Biochemist: What surface does the binder cover on this target, the A-type ATP synthase subunit E from Methanomicrobiales?

Structural biologist: A mostly helical, largely hydrophobic face with charged residues along its edges. All structures and binding effects here are computed, and only experiments could confirm them.

Biochemist: The target sequence is MGLEAVLEEIREKGRKEADAIRAESKMDSDRILAEADQKVAGIKAEAEEASTKQAARVTAQEISAANLLVKREILNTQKGLLDEVYEGTIAEIAKLPESFHREAIKKLLTEAKKEIPKGKIHCNARDEAAAKAVLAEKEFSGFILGEPAHIDGGILIEGEGGELQIDYSYRTFMNKVWESGLKDASDILFG

The starting binder is MKKIKITEEDLKKIENLGDLVRPIVEQYMKYLEENGEEFSIESLIELFQLIFNFYLAYIKVKKKQ

This is the structural model for those sequences.
């Protein structure tokens, strides 16, 4: 057996071992990259699913918030119309002729006199002349006109000691109408 | 029951609430006189209720226009 034949056999064995190591390294590298690609694909899919769910959640929240705002605006508009009816009614009653307010004051005081025989009455500035005319009648001689009141019409009555008080303002009577008619008003306007 | 003659067609022609309220008051006071009824607190409340009800009808008619 010649020396060169032995040397070539050693070189060939070395070359085959080096090729085997490179092949194994490539297989390991390919496996690592494939595992990394699978992890990246999984992370991307999870991120896309999370993003889609979050977008849907935000959209649902925005629709819910918009619906709440619409309901609030509807309720505010309904309240505004009901308030307009109440205040408009009082305002138009206040514009009635002086003769109406004088007759109202007379009847209100006649009724109040049953409980408060003597004292003061208070009315607004519009009704001052009417109240004076009523108080000039003998049957109301126990009453005097007090300071002006901030009312839309009618009278406030107080007894001599200030212990008894009656509110016969138009707004007090309108509140009674309002309490009994509010549901009907709402049904007529919004039903 | 009070006889107030204001129709839906009349309400359509009314431009402001004041044109509605005065006829209601006039018809109501005439009704009391014709029936020998005295103006009272109950009458006042009834009148306010009539004005309120006609104001509602007025707004409903104007809302449709």
């Amino acid at each position: 057996m010649g020396l060169e034949a032995v040397l070539e056999e050693i070189r060939e064995k070395g070359r085959k071992e080096a090729d085997a190591i490179r092949a194994e390294s490539k297989m390991d590298s390919d496996r690592i990259l494939a595992e990394a690609d699978q992890k990246v694909a999984g992370i991307k899919a999870e991120a896309e699913e999370a993003s889609t769910k979050q977008a849907a959640r935000v959209t649902a929240q925005e629709i819910s918030a918009a619906n709440l705002l619409v309901k609030r605006e509807i309720l505010n508009t309904q309240k505004g119309l009901l308030d307009e009816v109440y205040e408009g009614t009082i305002a138009e009653i206040a514009k009635l002729p002086e003769s109406f307010h004088r007759e109202a004051i007379k009847k209100l005081l006649t009724e109040a006199k049953k409980e408060i025989p003597k004292g003061k009455i208070h009315c607004n500035a519009r009704d001052e002349a009417a109240a004076k005319a009523v108080l000039a009648e003998k049957e109301f001689s126990g009453f005097i006109l007090g300071e002006p009141a901030h009312i839309d019409g009618g009278i406030l009555i107080e007894g001599e000691g200030g212990e008894l008080q009656i509110d016969y303002s138009y707004r007090t009577f309108m509140n009674k109408v309002w309490e009994s008619g509010l549901k009907d008003a709402s049904d007529i306007l919004f039903g | 029951m009070k006889k107030i003659k204001i129709t839906e067609e009349d309400l359509k022609k009314i431009e402001n609430l004041g044109d509605l309220v005065r006829p209601i008051v006039e018809q109501y006071m005439k009704y009391l006189e014709e029936n020998g009824e005295e103006f009272s607190i109950e009458s006042l409340i009834e009148l306010f209720q009539l004005i309120f009800n006609f104001y509602l009808a007025y707004i409903k008619v104007k809302k449709k226009q």

How do they meet?

Structural biologist: The binder's third helix, from Ile41 to Lys60, lies across that face. Its second helix reaches the target's Glu92 to Phe100, and the connecting loop sits by the target's Lys107. Each trial modifies the baseline, the best design so far.

Biochemist: What happens with Glu38 to Arg and Phe39 to His in that loop?

Structural biologist: Predicted binding is reduced. Glu38 forms a salt bridge with the target's Lys107, while Phe39 rests against Glu103, Ala104 and Lys107. Arginine could repel that lysine, but the variant cannot be placed reliably, so this is conjecture.

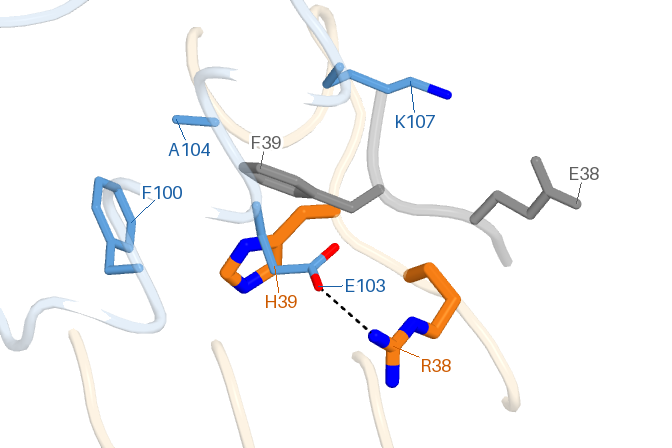
Glu38 to Arg and Phe39 to His near target Glu103 and Lys107, with old side chains gray, new ones orange and target residues blue. Throughout, dashed lines are the polar contacts of just the one model drawn; only those that persist from model to model count as bonds in the text.

Biochemist: And Phe39 to Tyr, with Lys60 to Arg?

Structural biologist: A predicted loss. Tyr39 leaves the phenylalanine's partners and only grazes the target's Phe100, while Arg60 keeps lysine's contact with Ile188. The loop may be responsible, though neither swap is tested alone.

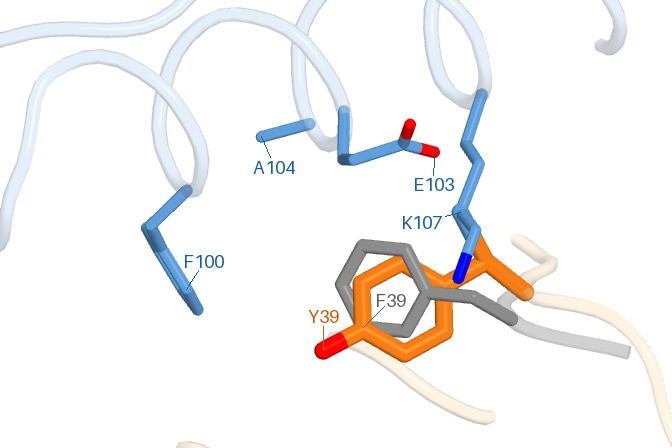
Phe39 to Tyr near target Phe100, Glu103 and Lys107.

Biochemist: What about Val21 to Ala, in the second helix?

Structural biologist: Predicted binding is improved, making this the baseline. Alanine keeps valine's contact with the target's Glu92 and adds Leu96. The binder's Leu20 replaces Leu17 against Glu92 and makes a backbone hydrogen bond to it, perhaps because the smaller side chain lets the helix settle differently.

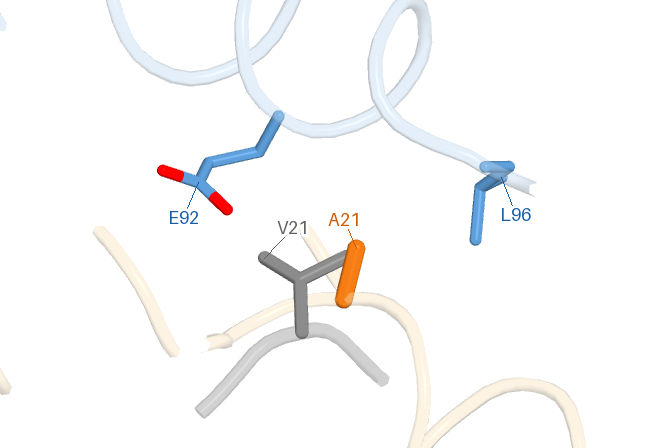
Val21 to Ala beside target Glu92 and Leu96.

Biochemist: Then Ala21 back to Val, with Arg22 to Glu?

Structural biologist: A predicted gain, and both carry forward. Restoring valine undoes the Leu20 contacts. Arg22 only brushes the target's Leu96 and Pro97, and Glu22 has no lasting partner. Glu22 is now the sole difference from the start, so it earns the credit, though its contacts don't show why.

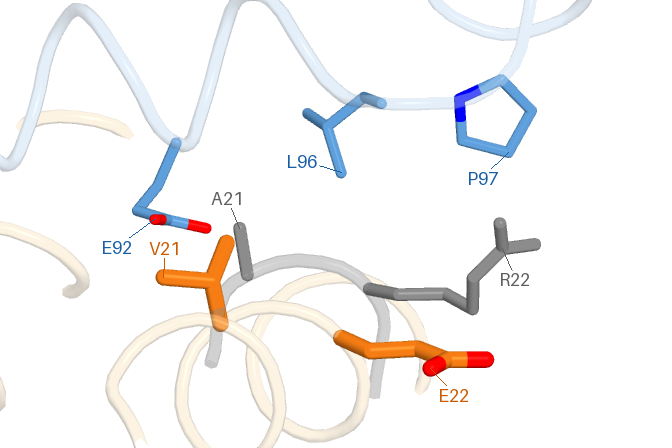
Ala21 to Val and Arg22 to Glu near target Glu92, Leu96 and Pro97.

Biochemist: How does Tyr55 to Trp fare, in the third helix?

Structural biologist: It is expected to be a much weaker binder. Tryptophan keeps tyrosine's contacts with the target's Val85, Gly88 and Thr89, even adding a hydrogen bond to the Gly88 backbone. The binder's Leu17 leaves Glu92, but that hardly explains such a drop.

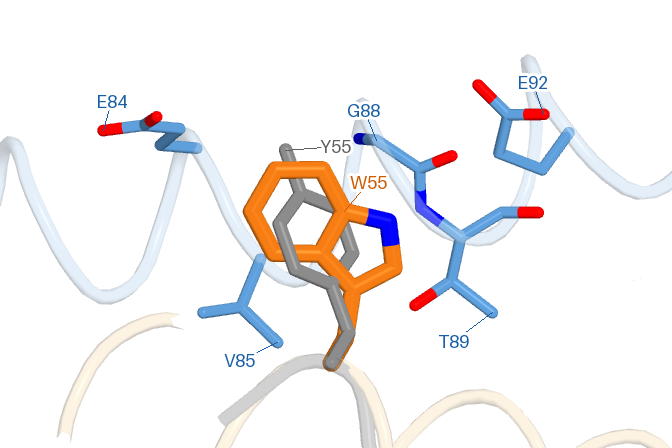
Tyr55 to Trp by target Val85, Gly88 and Thr89.

Biochemist: Gln49 to Ile and Lys60 to Tyr, on the same helix?

Structural biologist: A large predicted loss. Ile49 meets the target's Val177 as glutamine does. In this baseline Lys60 hydrogen-bonds to the Ile188 backbone, whereas tyrosine merely skims Ile188 and Leu189. Losing that bond may contribute, but the swaps' effects can't be separated.

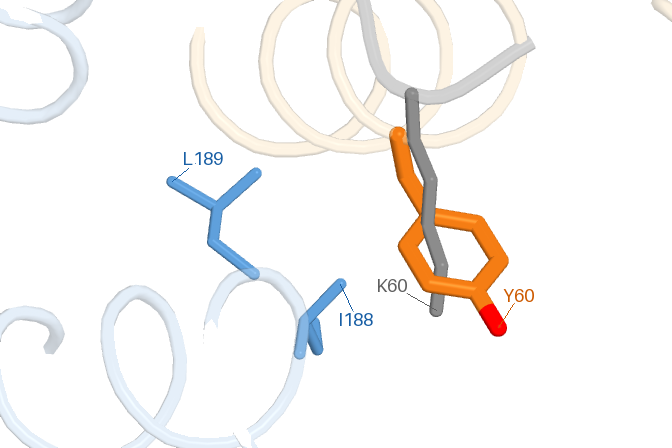
Lys60 to Tyr near target Ile188 and Leu189.

Biochemist: What does Leu47 to Gln do?

Structural biologist: Predicted binding is reduced. Leucine leans on the target's Phe100, which glutamine scarcely reaches, and the binder's Met29 loses that ring too. A polar amide is probably a poorer cover for the aromatic surface.

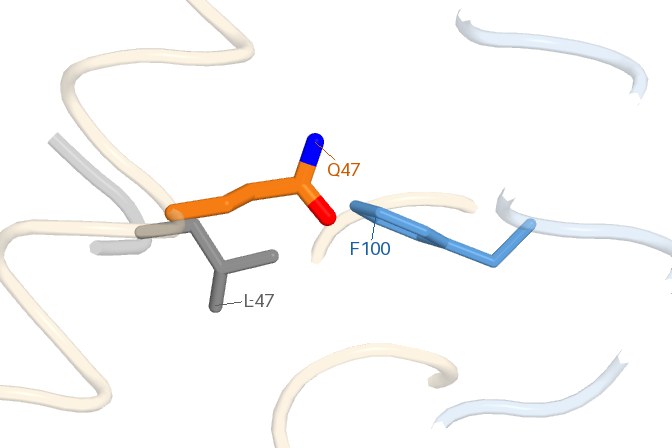
Leu47 to Gln beside target Phe100.

Biochemist: And Phe52 to Tyr?

Structural biologist: The result is a predicted loss. Both rings sit among the target's Val85, Met174, Val177, Trp178 and Ala185, and tyrosine also reaches Thr89. Burying a hydroxyl in such greasy surroundings may cost more than the extra contact returns.

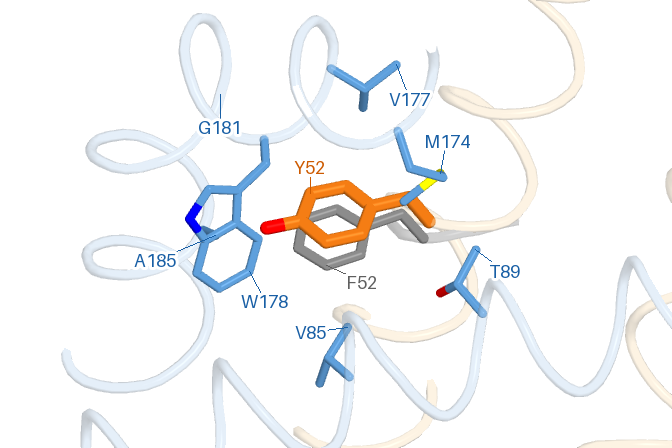
Phe52 to Tyr among target Val85, Thr89, Met174 and Trp178.

Biochemist: One helical turn away, what about Phe48 to Leu?

Structural biologist: Predicted binding is sharply reduced. Phenylalanine spans the target's Ile93, Tyr170, Phe173 and Met174, while leucine retains only Ile93 and Phe173. The binder's Leu44 picks up Tyr170, but the smaller side chain apparently leaves the pocket underfilled.

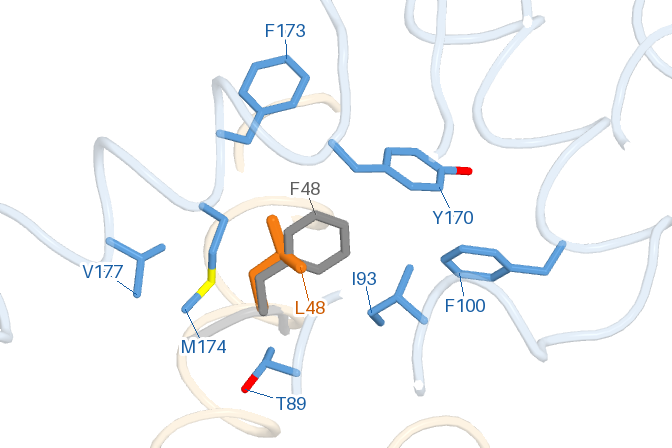
Phe48 to Leu among target Ile93, Tyr170, Phe173 and Met174.

Biochemist: And Phe48 to Tyr?

Structural biologist: That brings a large predicted loss. The binder's placement becomes uncertain, so the new contacts are unknown. Presumably this pocket needs the ring but cannot accommodate a hydroxyl.

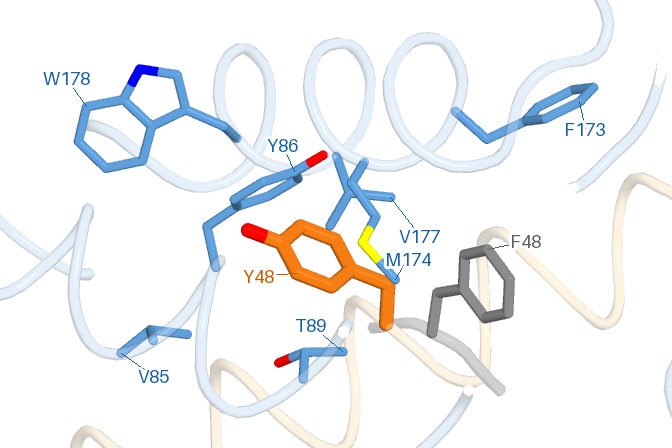
Phe48 to Tyr with target Thr89, Phe173, Met174 and Val177.

Biochemist: How about Val21 to Tyr with Asn53 to Trp?

Structural biologist: This is expected to be a weaker binder. Tyr21 stays against the target's Glu92, and Trp53 reaches Asp184 and Ile188 where asparagine has no regular partner. However, the binder's Ile51 and Tyr55 lose Thr89, and Phe48 loses Met174. Added bulk at the edges may disturb the central fit.

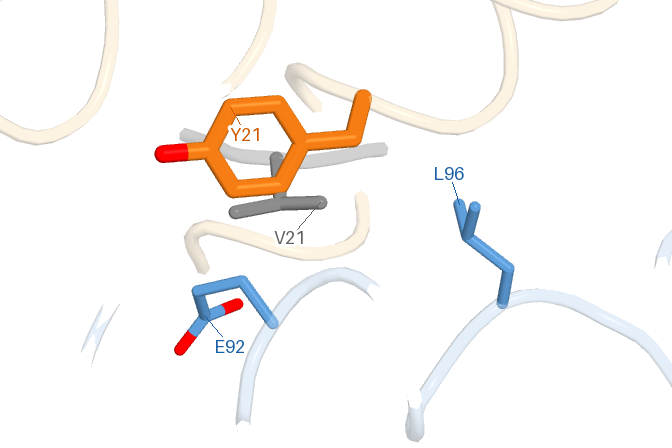
Val21 to Tyr near target Glu92 and Leu96.

Biochemist: Val25 to Ala in the second helix, with Phe39 to Met?

Structural biologist: Predicted binding is reduced. Ala25 still meets the target's Leu96, and Met39 keeps phenylalanine's partners while adding Phe100. The binder's Phe48 slips off Met174, but the contacts give no clear explanation.

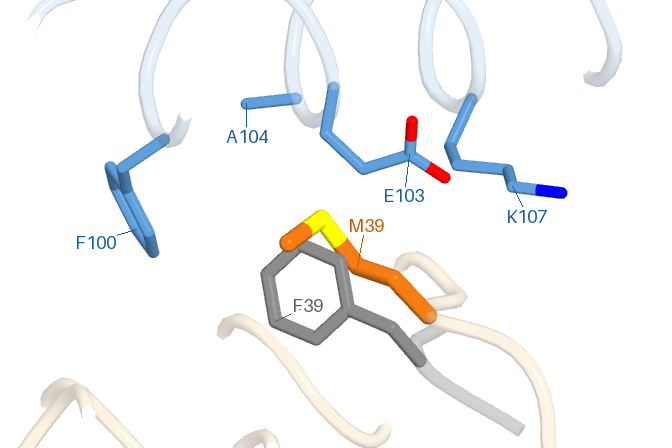
Phe39 to Met by target Phe100, Glu103, Ala104 and Lys107.

Biochemist: What follows from Met29 to Asp and Phe48 to Asn?

Structural biologist: A large predicted loss, with no dependable binding arrangement. Met29, in the second helix, normally touches the target's Phe100. Both swaps put small polar groups at hydrophobic contacts, so either could be costly.

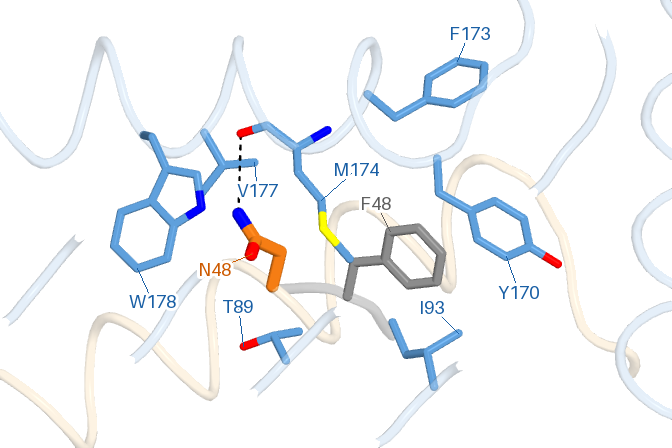
Phe48 to Asn with target Ile93, Tyr170, Phe173 and Met174.

Biochemist: And Phe48 to Glu, with Ile59 to Met?

Structural biologist: Predicted binding is greatly reduced. Ile59 ordinarily contacts the target's Leu81, but this variant's position is too uncertain to trace contacts. A charge in the Phe48 pocket is the likelier problem, given the other swaps there.

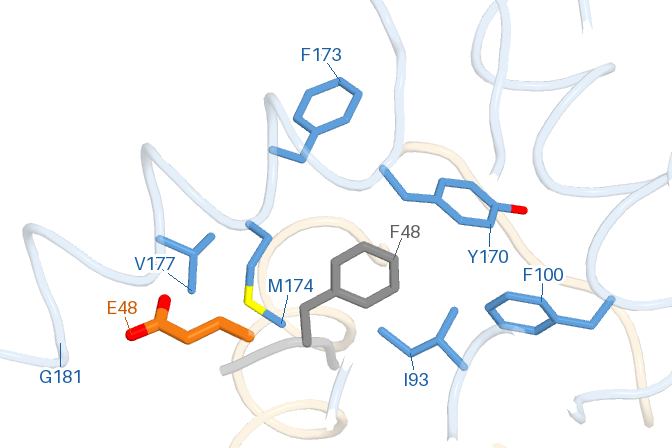
Phe48 to Glu with target Ile93, Tyr170, Phe173 and Met174.

Biochemist: What about Leu17 to Phe in the second helix and Ile41 to Lys in the third?

Structural biologist: A predicted gain, so both enter the baseline. Phe17 has less contact with the target's Glu92 than leucine does. Lys41 keeps isoleucine's partners, Leu108, Glu111, Tyr168 and Phe173. Its carbon chain may serve the hydrophobic ones while its charge complements Glu111, which the binder's like-charged Glu42 now approaches. Neither swap can be credited alone.

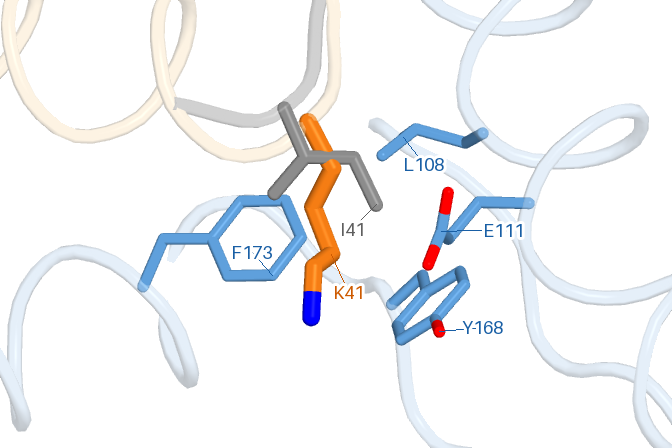
Ile41 to Lys among target Leu108, Glu111, Tyr168 and Phe173.

Biochemist: And Lys41 to Leu, with Tyr55 to Asp?

Structural biologist: The pair gives a large predicted loss. Leu41 loses the target's Leu108 and Tyr168. Asp55 keeps Val85 and hydrogen-bonds to Thr89, but gives up Gly88. The lost nonpolar contact probably outweighs that bond.

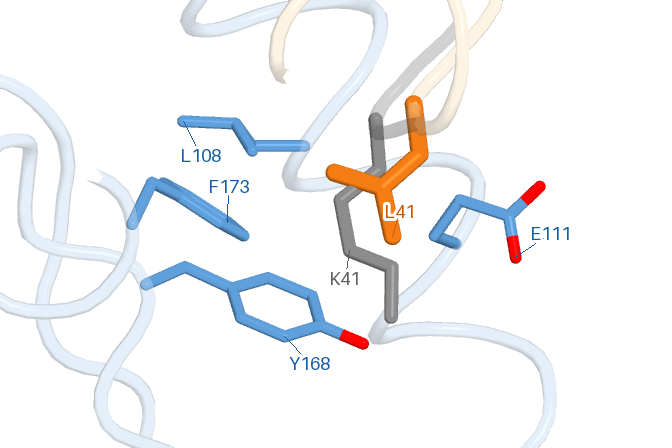
Lys41 to Leu among target Leu108, Glu111, Tyr168 and Phe173.

Biochemist: Which design comes out best?

Structural biologist: The one carrying Leu17 to Phe, Arg22 to Glu and Ile41 to Lys. It is expected to be a much stronger binder than the start, with a confidently modelled interface. Its sequence is MKKIKITEEDLKKIENFGDLVEPIVEQYMKYLEENGEEFSKESLIELFQLIFNFYLAYIKVKKKQ

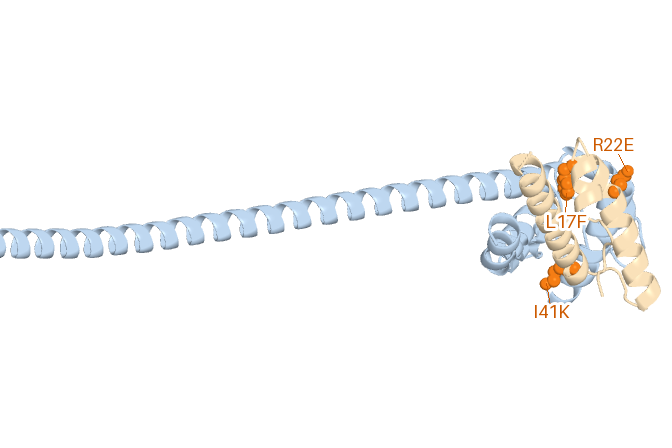
The final complex, with the target pale blue, the binder pale orange and side chains that differ from the start as orange spheres.

Biochemist: So what does this target want from a binder?

Structural biologist: The predictions favor a hydrophobic core on the binder's third helix: phenylalanine at 48 and 52 against the target's surface around Met174, leucine at 47 against Phe100, and tyrosine at 55 over Val85 to Thr89. At the edges they favor glutamate over arginine at 22. Less certainly, since these change only in pairs, they favor Phe17, Glu38 and Phe39 in the loop, Lys41 near the target's Glu111, and Lys60 by its Ile188.

They argue against hydroxyls on the central phenylalanines, smaller or charged side chains at 48, a polar one at 47, and tryptophan at 55. Extra contacts or hydrogen bonds alone do not ensure a predicted gain.